Mutating a minibinder against a bacterial endonuclease

The only tryptophan in the target, a bacterial endonuclease, lies on a strand within the binding site. Around it are helices and loops rich in arginine and lysine, and against this surface sits a helical minibinder of 74 residues.

Target sequence: MCKLTKWTVYILLCKDSSFYTGITNDLTRRLLQHENGAGAKYTRGRGPFTVIYKALYNNQGDALKEERRIKQLSKSSKIKLTNNYLADKNEKF

Starting binder: SIEDEIDRIAENNPDLMEQVEEAYYDAKDPEETLENFKMRMKYYGFKSKKSKKAAKELEKLFLKMKLEYLKKLQ

At the start, the binder's second helix reaches target Trp7, Tyr20, Arg30 and the loop from Ala38 to Arg44. Its third helix lies along the target helix bearing Gln60, Leu64, Glu67 and Arg68. All structures and binding changes here are computed predictions, with no measurement behind them. Each mutant is made from, and compared with, the best design so far, called the reference.

1. M39I, in the third helix, ranks about level with the reference. Isoleucine keeps methionine's contact with target Gln60 and adds Leu64, while hydrogen bonds elsewhere are both made and broken. The extra packing brings no net benefit, and the binder keeps Met39.

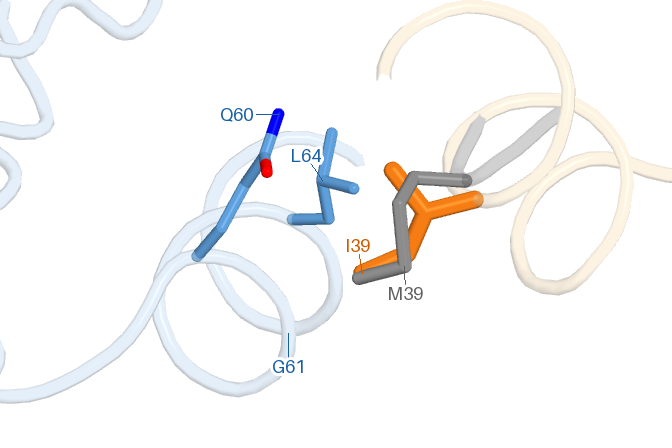
M39I beside target Gln60, Gly61 and Leu64, with the old side chain gray, the new one orange and target residues blue. Only one of the repeated predictions is pictured each time, with dashes for its possible hydrogen bonds; the text counts only contacts that most of the models share.

2. D26N, at the end of the second helix, gives a predicted gain. Like aspartate, asparagine rests against target Trp7 and Thr24 and hydrogen-bonds to Thr24, but it also bonds to the backbone of Ile23. The amide can donate a hydrogen bond where a carboxylate only accepts, which plausibly explains the gain. This mutant becomes the reference.

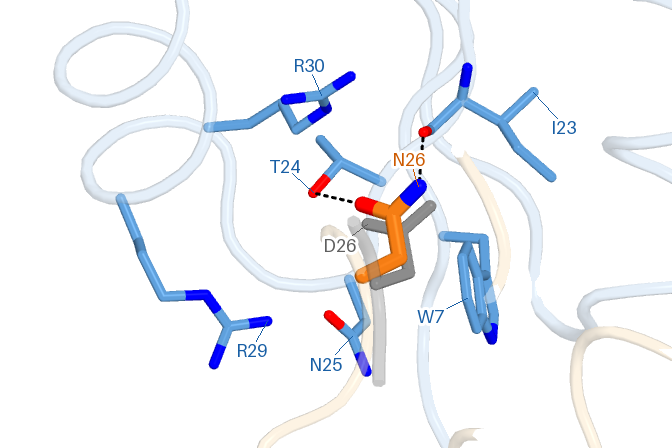
D26N among target Trp7, Ile23, Thr24 and Asn25.

3. Y25L, one position earlier, leaves computed binding essentially unchanged. Leucine still lies against target Arg30 and Gln33, keeps the main-chain hydrogen bond to Gln33, and trades Ala38 for Gly39. An aliphatic side chain apparently serves as well as the ring, but the mutation is not adopted.

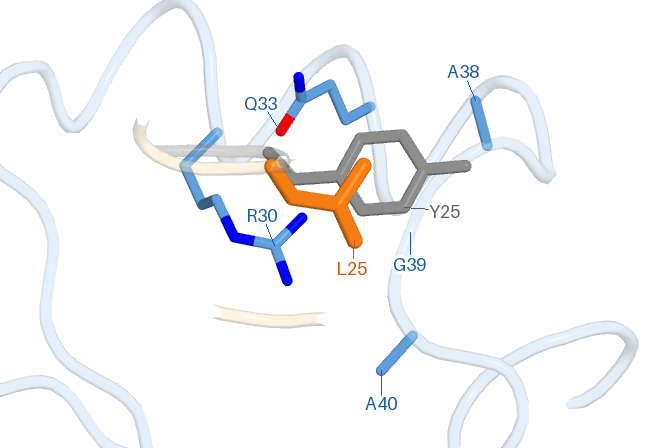
Y25L facing target Arg30, Gln33, Ala38 and Gly39.

4. With R40K, in the third helix, computed binding goes down. Lysine preserves both the packing against target Leu64 and the salt bridge to Glu67, and its charge sits near target Lys71. These contacts do not settle the cause, though arginine's broad guanidinium may pair better with the glutamate. The binder retains Arg40.

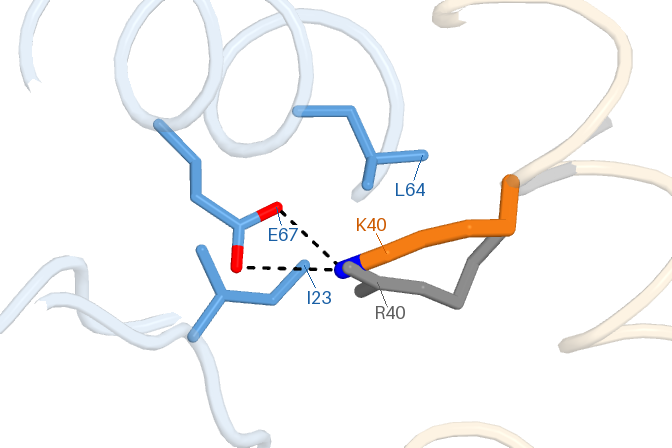
R40K with target Ile23, Leu64 and Glu67.

5. N36R, also in the third helix, ranks far lower and is dropped. Asparagine hydrogen-bonds to target Gln60, whereas arginine reaches over to target Trp7 and Asn25, close to the positive Arg29. Binder Asn26 loses its own contact with Trp7, and binder Tyr25 loses packing too. Crowding and charge repulsion probably both contribute.

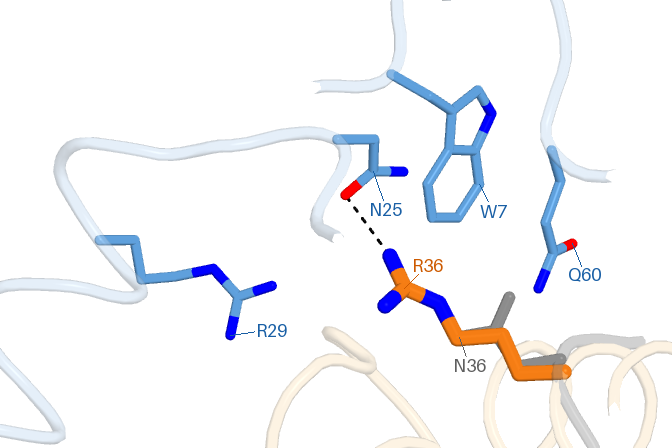
N36R amid target Trp7, Asn25, Arg29 and Gln60.

6. E18I/A27I/Y44E brings a large predicted loss. In the second helix, Ile18 exchanges a salt bridge to target Lys71 for contact with target Tyr42. In the binder's connecting loop, Ile27 presses against target Trp7, and in the third helix Glu44 loses the tyrosine's hold on target Glu67 and Arg68. The whole binder shifts, so blame cannot be apportioned, and none of the three is kept.

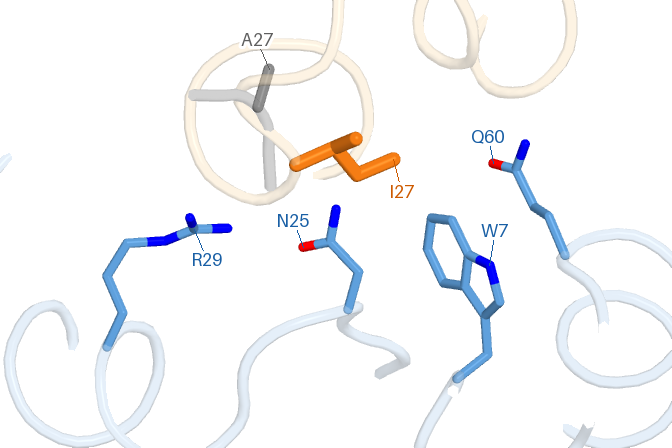
A27I near target Trp7, Asn25 and Arg29.

7. E22Y, in the second helix, is expected to be a much weaker binder. Glutamate hydrogen-bonds to target Tyr20 and pairs with Arg30. Tyrosine abandons both for target Trp7, Ile23, Leu64 and Gln60, while binder Asn26 and Arg40 lose some packing. The ring seems a poor exchange for well-matched polar partners, and Glu22 stays.

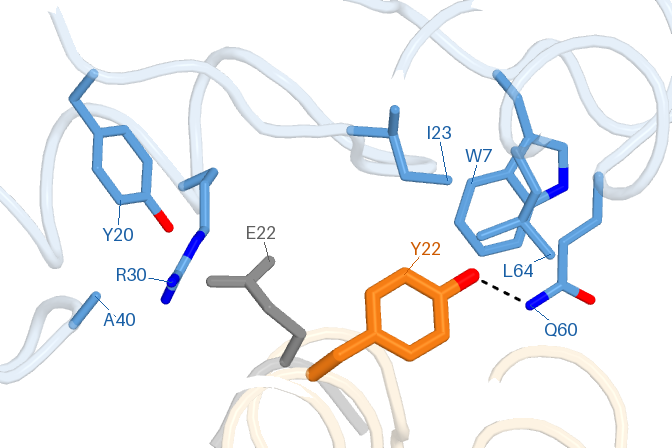
E22Y surrounded by target Trp7, Tyr20, Ile23, Arg30 and Leu64.

8. Y44F, in the third helix, makes no appreciable difference in silico. Removing the hydroxyl removes a hydrogen bond to target Glu67, but the ring sits against both Glu67 and Arg68. This suggests that the hydroxyl is dispensable when the ring is there. The reference keeps its tyrosine.

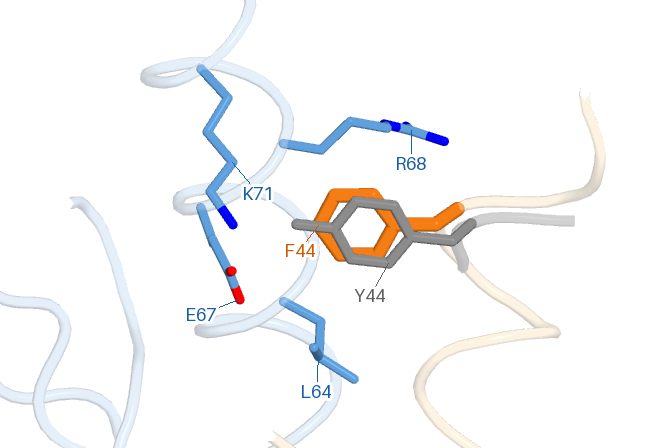
Y44F against target Leu64, Glu67, Arg68 and Lys71.

9. A27L, in the connecting loop, underperforms badly in silico and is discarded. Alanine only grazes target Arg29, and with leucine the binder cannot be placed reliably, leaving no new contacts to read. Together with mutant 6, this hints that the position has little room for bulk.

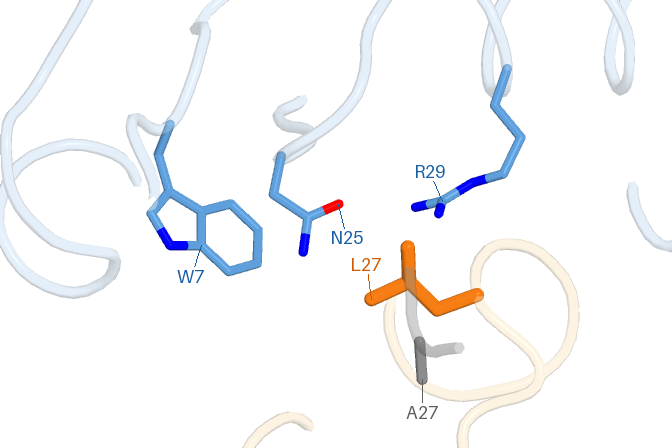
A27L with target Trp7, Asn25 and Arg29.

10. N36L/Y43W/Y44D, all in the third helix, ranks far below the reference and is set aside. Beforehand, binder Asn36 bonds to target Gln60, binder Tyr43 covers target Gly61, Leu64 and Lys65, and binder Tyr44 engages target Glu67 and Arg68. The mutant has no dependable modelled position. An aspartate near Glu67 could be unfavorable, but the effects cannot be separated.

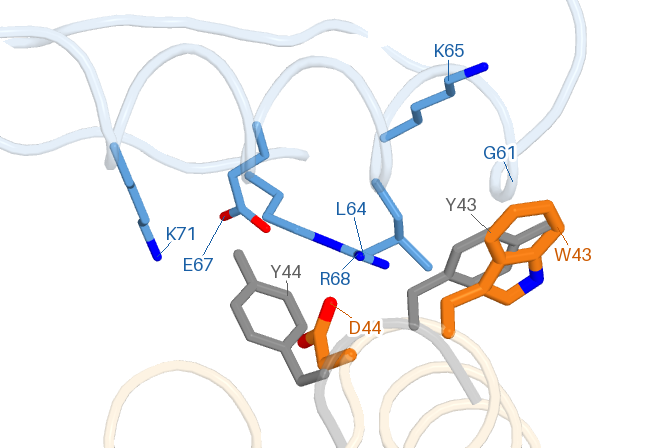
Y43W and Y44D along target Gly61, Leu64, Lys65, Glu67 and Arg68.

11. E21I, in the second helix, ranks much the same as the reference. Glutamate touches target Ala40 and hydrogen-bonds to the backbone of Lys41, while isoleucine merely brushes target Arg30 and Gly39. Those glutamate contacts appear to contribute little, though Glu21 remains in the binder.

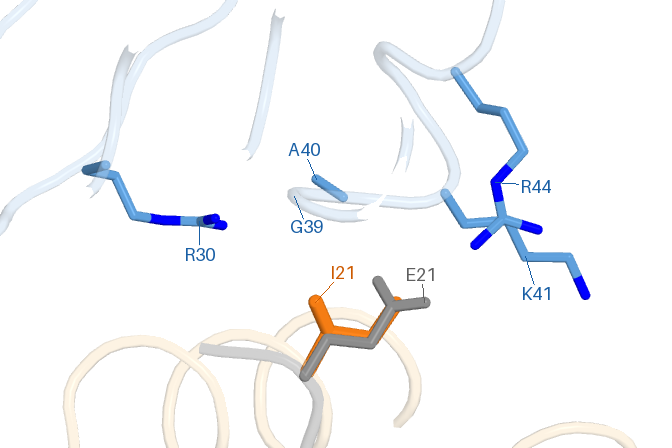
E21I beside target Arg30, Gly39, Ala40 and Lys41.

12. For E22V/Y25S/Y44R, computed binding falls sharply. Binder Val22 loses the polar links to target Tyr20 and Arg30, binder Ser25 hydrogen-bonds to Arg30 but no longer packs against target Gln33, and the new arginine scarcely reaches target Arg68. Losing Glu22 is a plausible cause, although any of the three may contribute. The reference stands.

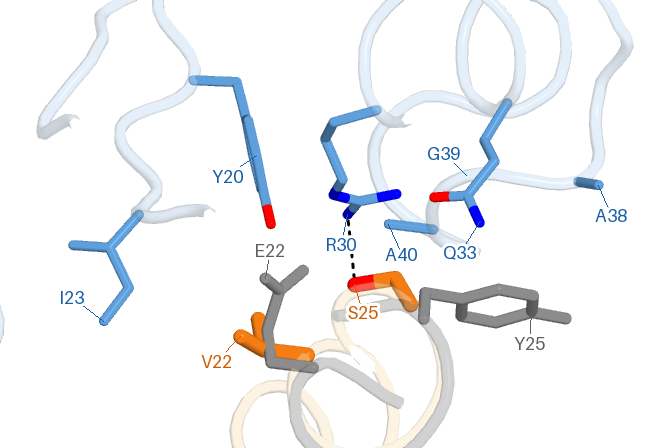
Y25S and E22V opposite target Tyr20, Arg30 and Gln33.

13. Q19H, in the second helix, outperforms the reference in silico and is carried forward alongside D26N. Neither glutamine nor histidine makes a persistent contact with the target, so the interface contacts do not explain the gain.

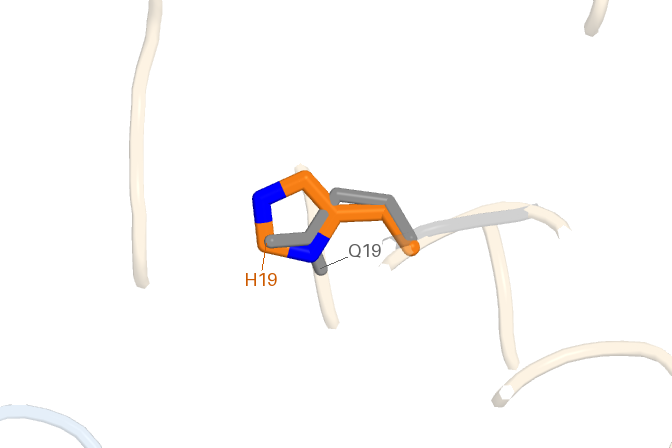
Q19H on the binder, with no target residue near enough to be drawn.

14. E22G ranks lower and is not retained. Glycine gives up the bonds to target Tyr20 and Arg30, and binder Glu18 and Tyr25 each lose a hydrogen bond as well. Glycine also tends to destabilize helices. Since both removing and enlarging this side chain give predicted losses, the carboxylate itself probably matters, despite lying near target Glu67.

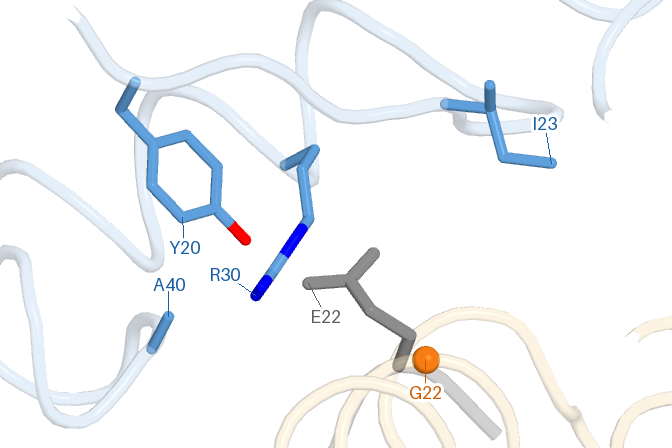
E22G with target Tyr20, Ile23, Arg30 and Ala40.

15. Y25L/K28L/D29N produces a large predicted loss and is rejected. Binder Leu25 holds on to target Arg30 and Gln33. The two loop positions, previously almost free of the target, now touch it, Leu28 at target Ala38 and Asn29 at target Arg29. The binder moves, forming new salt bridges to target Lys41 and Arg44 but losing hydrogen bonds from its own Glu18 and Glu21. Because Y25L alone is neutral in mutant 3, suspicion falls on the loop pair.

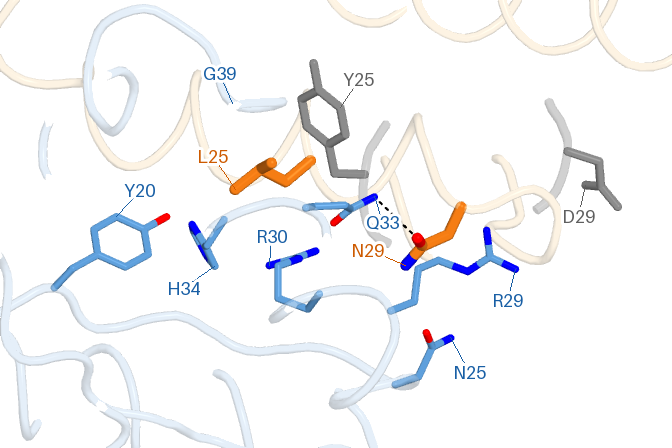
Y25L and D29N near target Asn25, Arg29, Arg30 and Gln33.

16. A27Q/R40I/Y43W is expected to bind far more weakly, and the reference is unchanged. The mutations enlarge the loop alanine, remove the binder's partner for target Glu67 and put a larger ring where tyrosine covers target Gly61 and Leu64. Each might do harm, but no trustworthy complex emerges to show how.

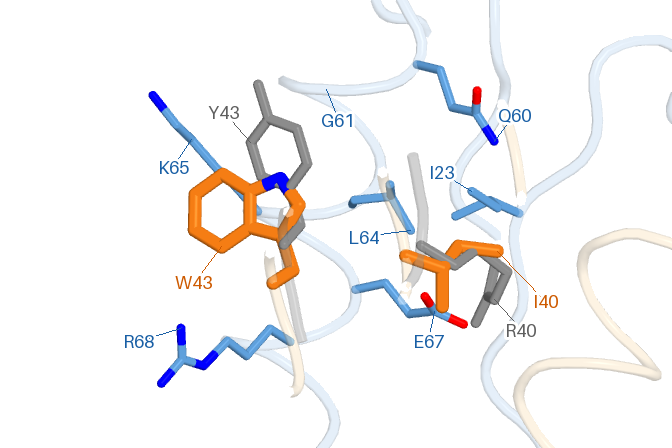
Y43W and R40I by target Gly61, Leu64, Glu67 and Arg68.

17. With M17E/Y24I/Y25L, all in the second helix, computed binding goes up, and all three are kept. Binder Glu17 forms a salt bridge to target Lys41 where methionine has no lasting contact. Binder position 24 has none before or after, and Leu25 keeps target Arg30, Gln33 and Gly39 while releasing Ala38. The new charge pair is an attractive explanation, but no mutant isolates it.

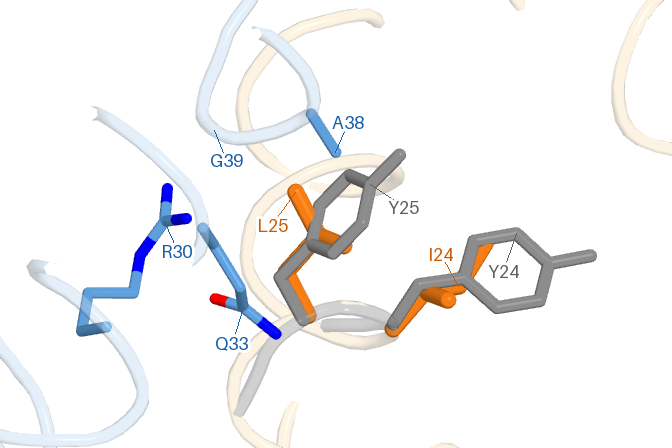
Y25L and Y24I with target Arg30, Gln33, Ala38 and Gly39.

The best design overall is mutant 17, which carries M17E/Q19H/Y24I/Y25L/D26N. It ranks far higher than the start, and its interface is predicted with confidence.

Final binder: SIEDEIDRIAENNPDLEEHVEEAILNAKDPEETLENFKMRMKYYGFKSKKSKKAAKELEKLFLKMKLEYLKKLQ

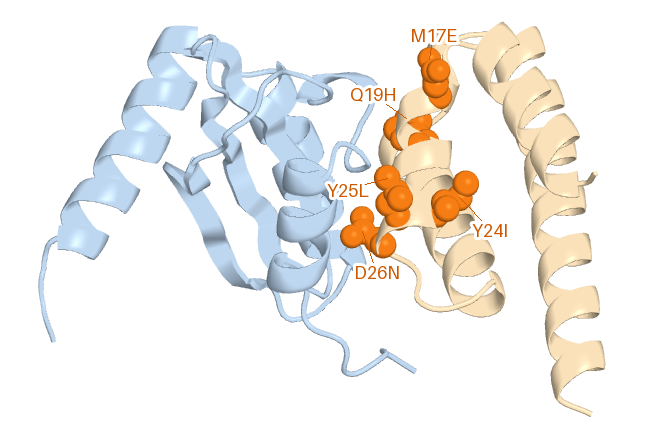
The whole final complex, with the target pale blue, the binder pale orange and side chains that differ from the start as orange spheres.

On the binder's second helix, the predictions favor closely matched polar groups: glutamate at 22 for target Tyr20 and Arg30, and asparagine at 26 for the strand residues Trp7, Ile23 and Thr24. Position 25 takes either leucine or tyrosine, and position 21 tolerates isoleucine. Histidine at 19 is favored for reasons the contacts do not reveal, and an acid at 17, facing target Lys41, may help.

On the third helix, they favor asparagine over arginine at 36, next to target Gln60, and arginine over lysine at 40, against target Leu64 and Glu67. Methionine or isoleucine serves at 39, and tyrosine or phenylalanine at 44. Binder Tyr43 supplies broad packing along the same target helix.

The clearest things to avoid are replacing binder Glu22, putting a long positive side chain at 36 and adding bulk at Ala27. Charged residues at 44, tryptophan at 43 and changes to binder loop positions 28 and 29 also warrant caution, although their predicted losses come only in combination with other mutations.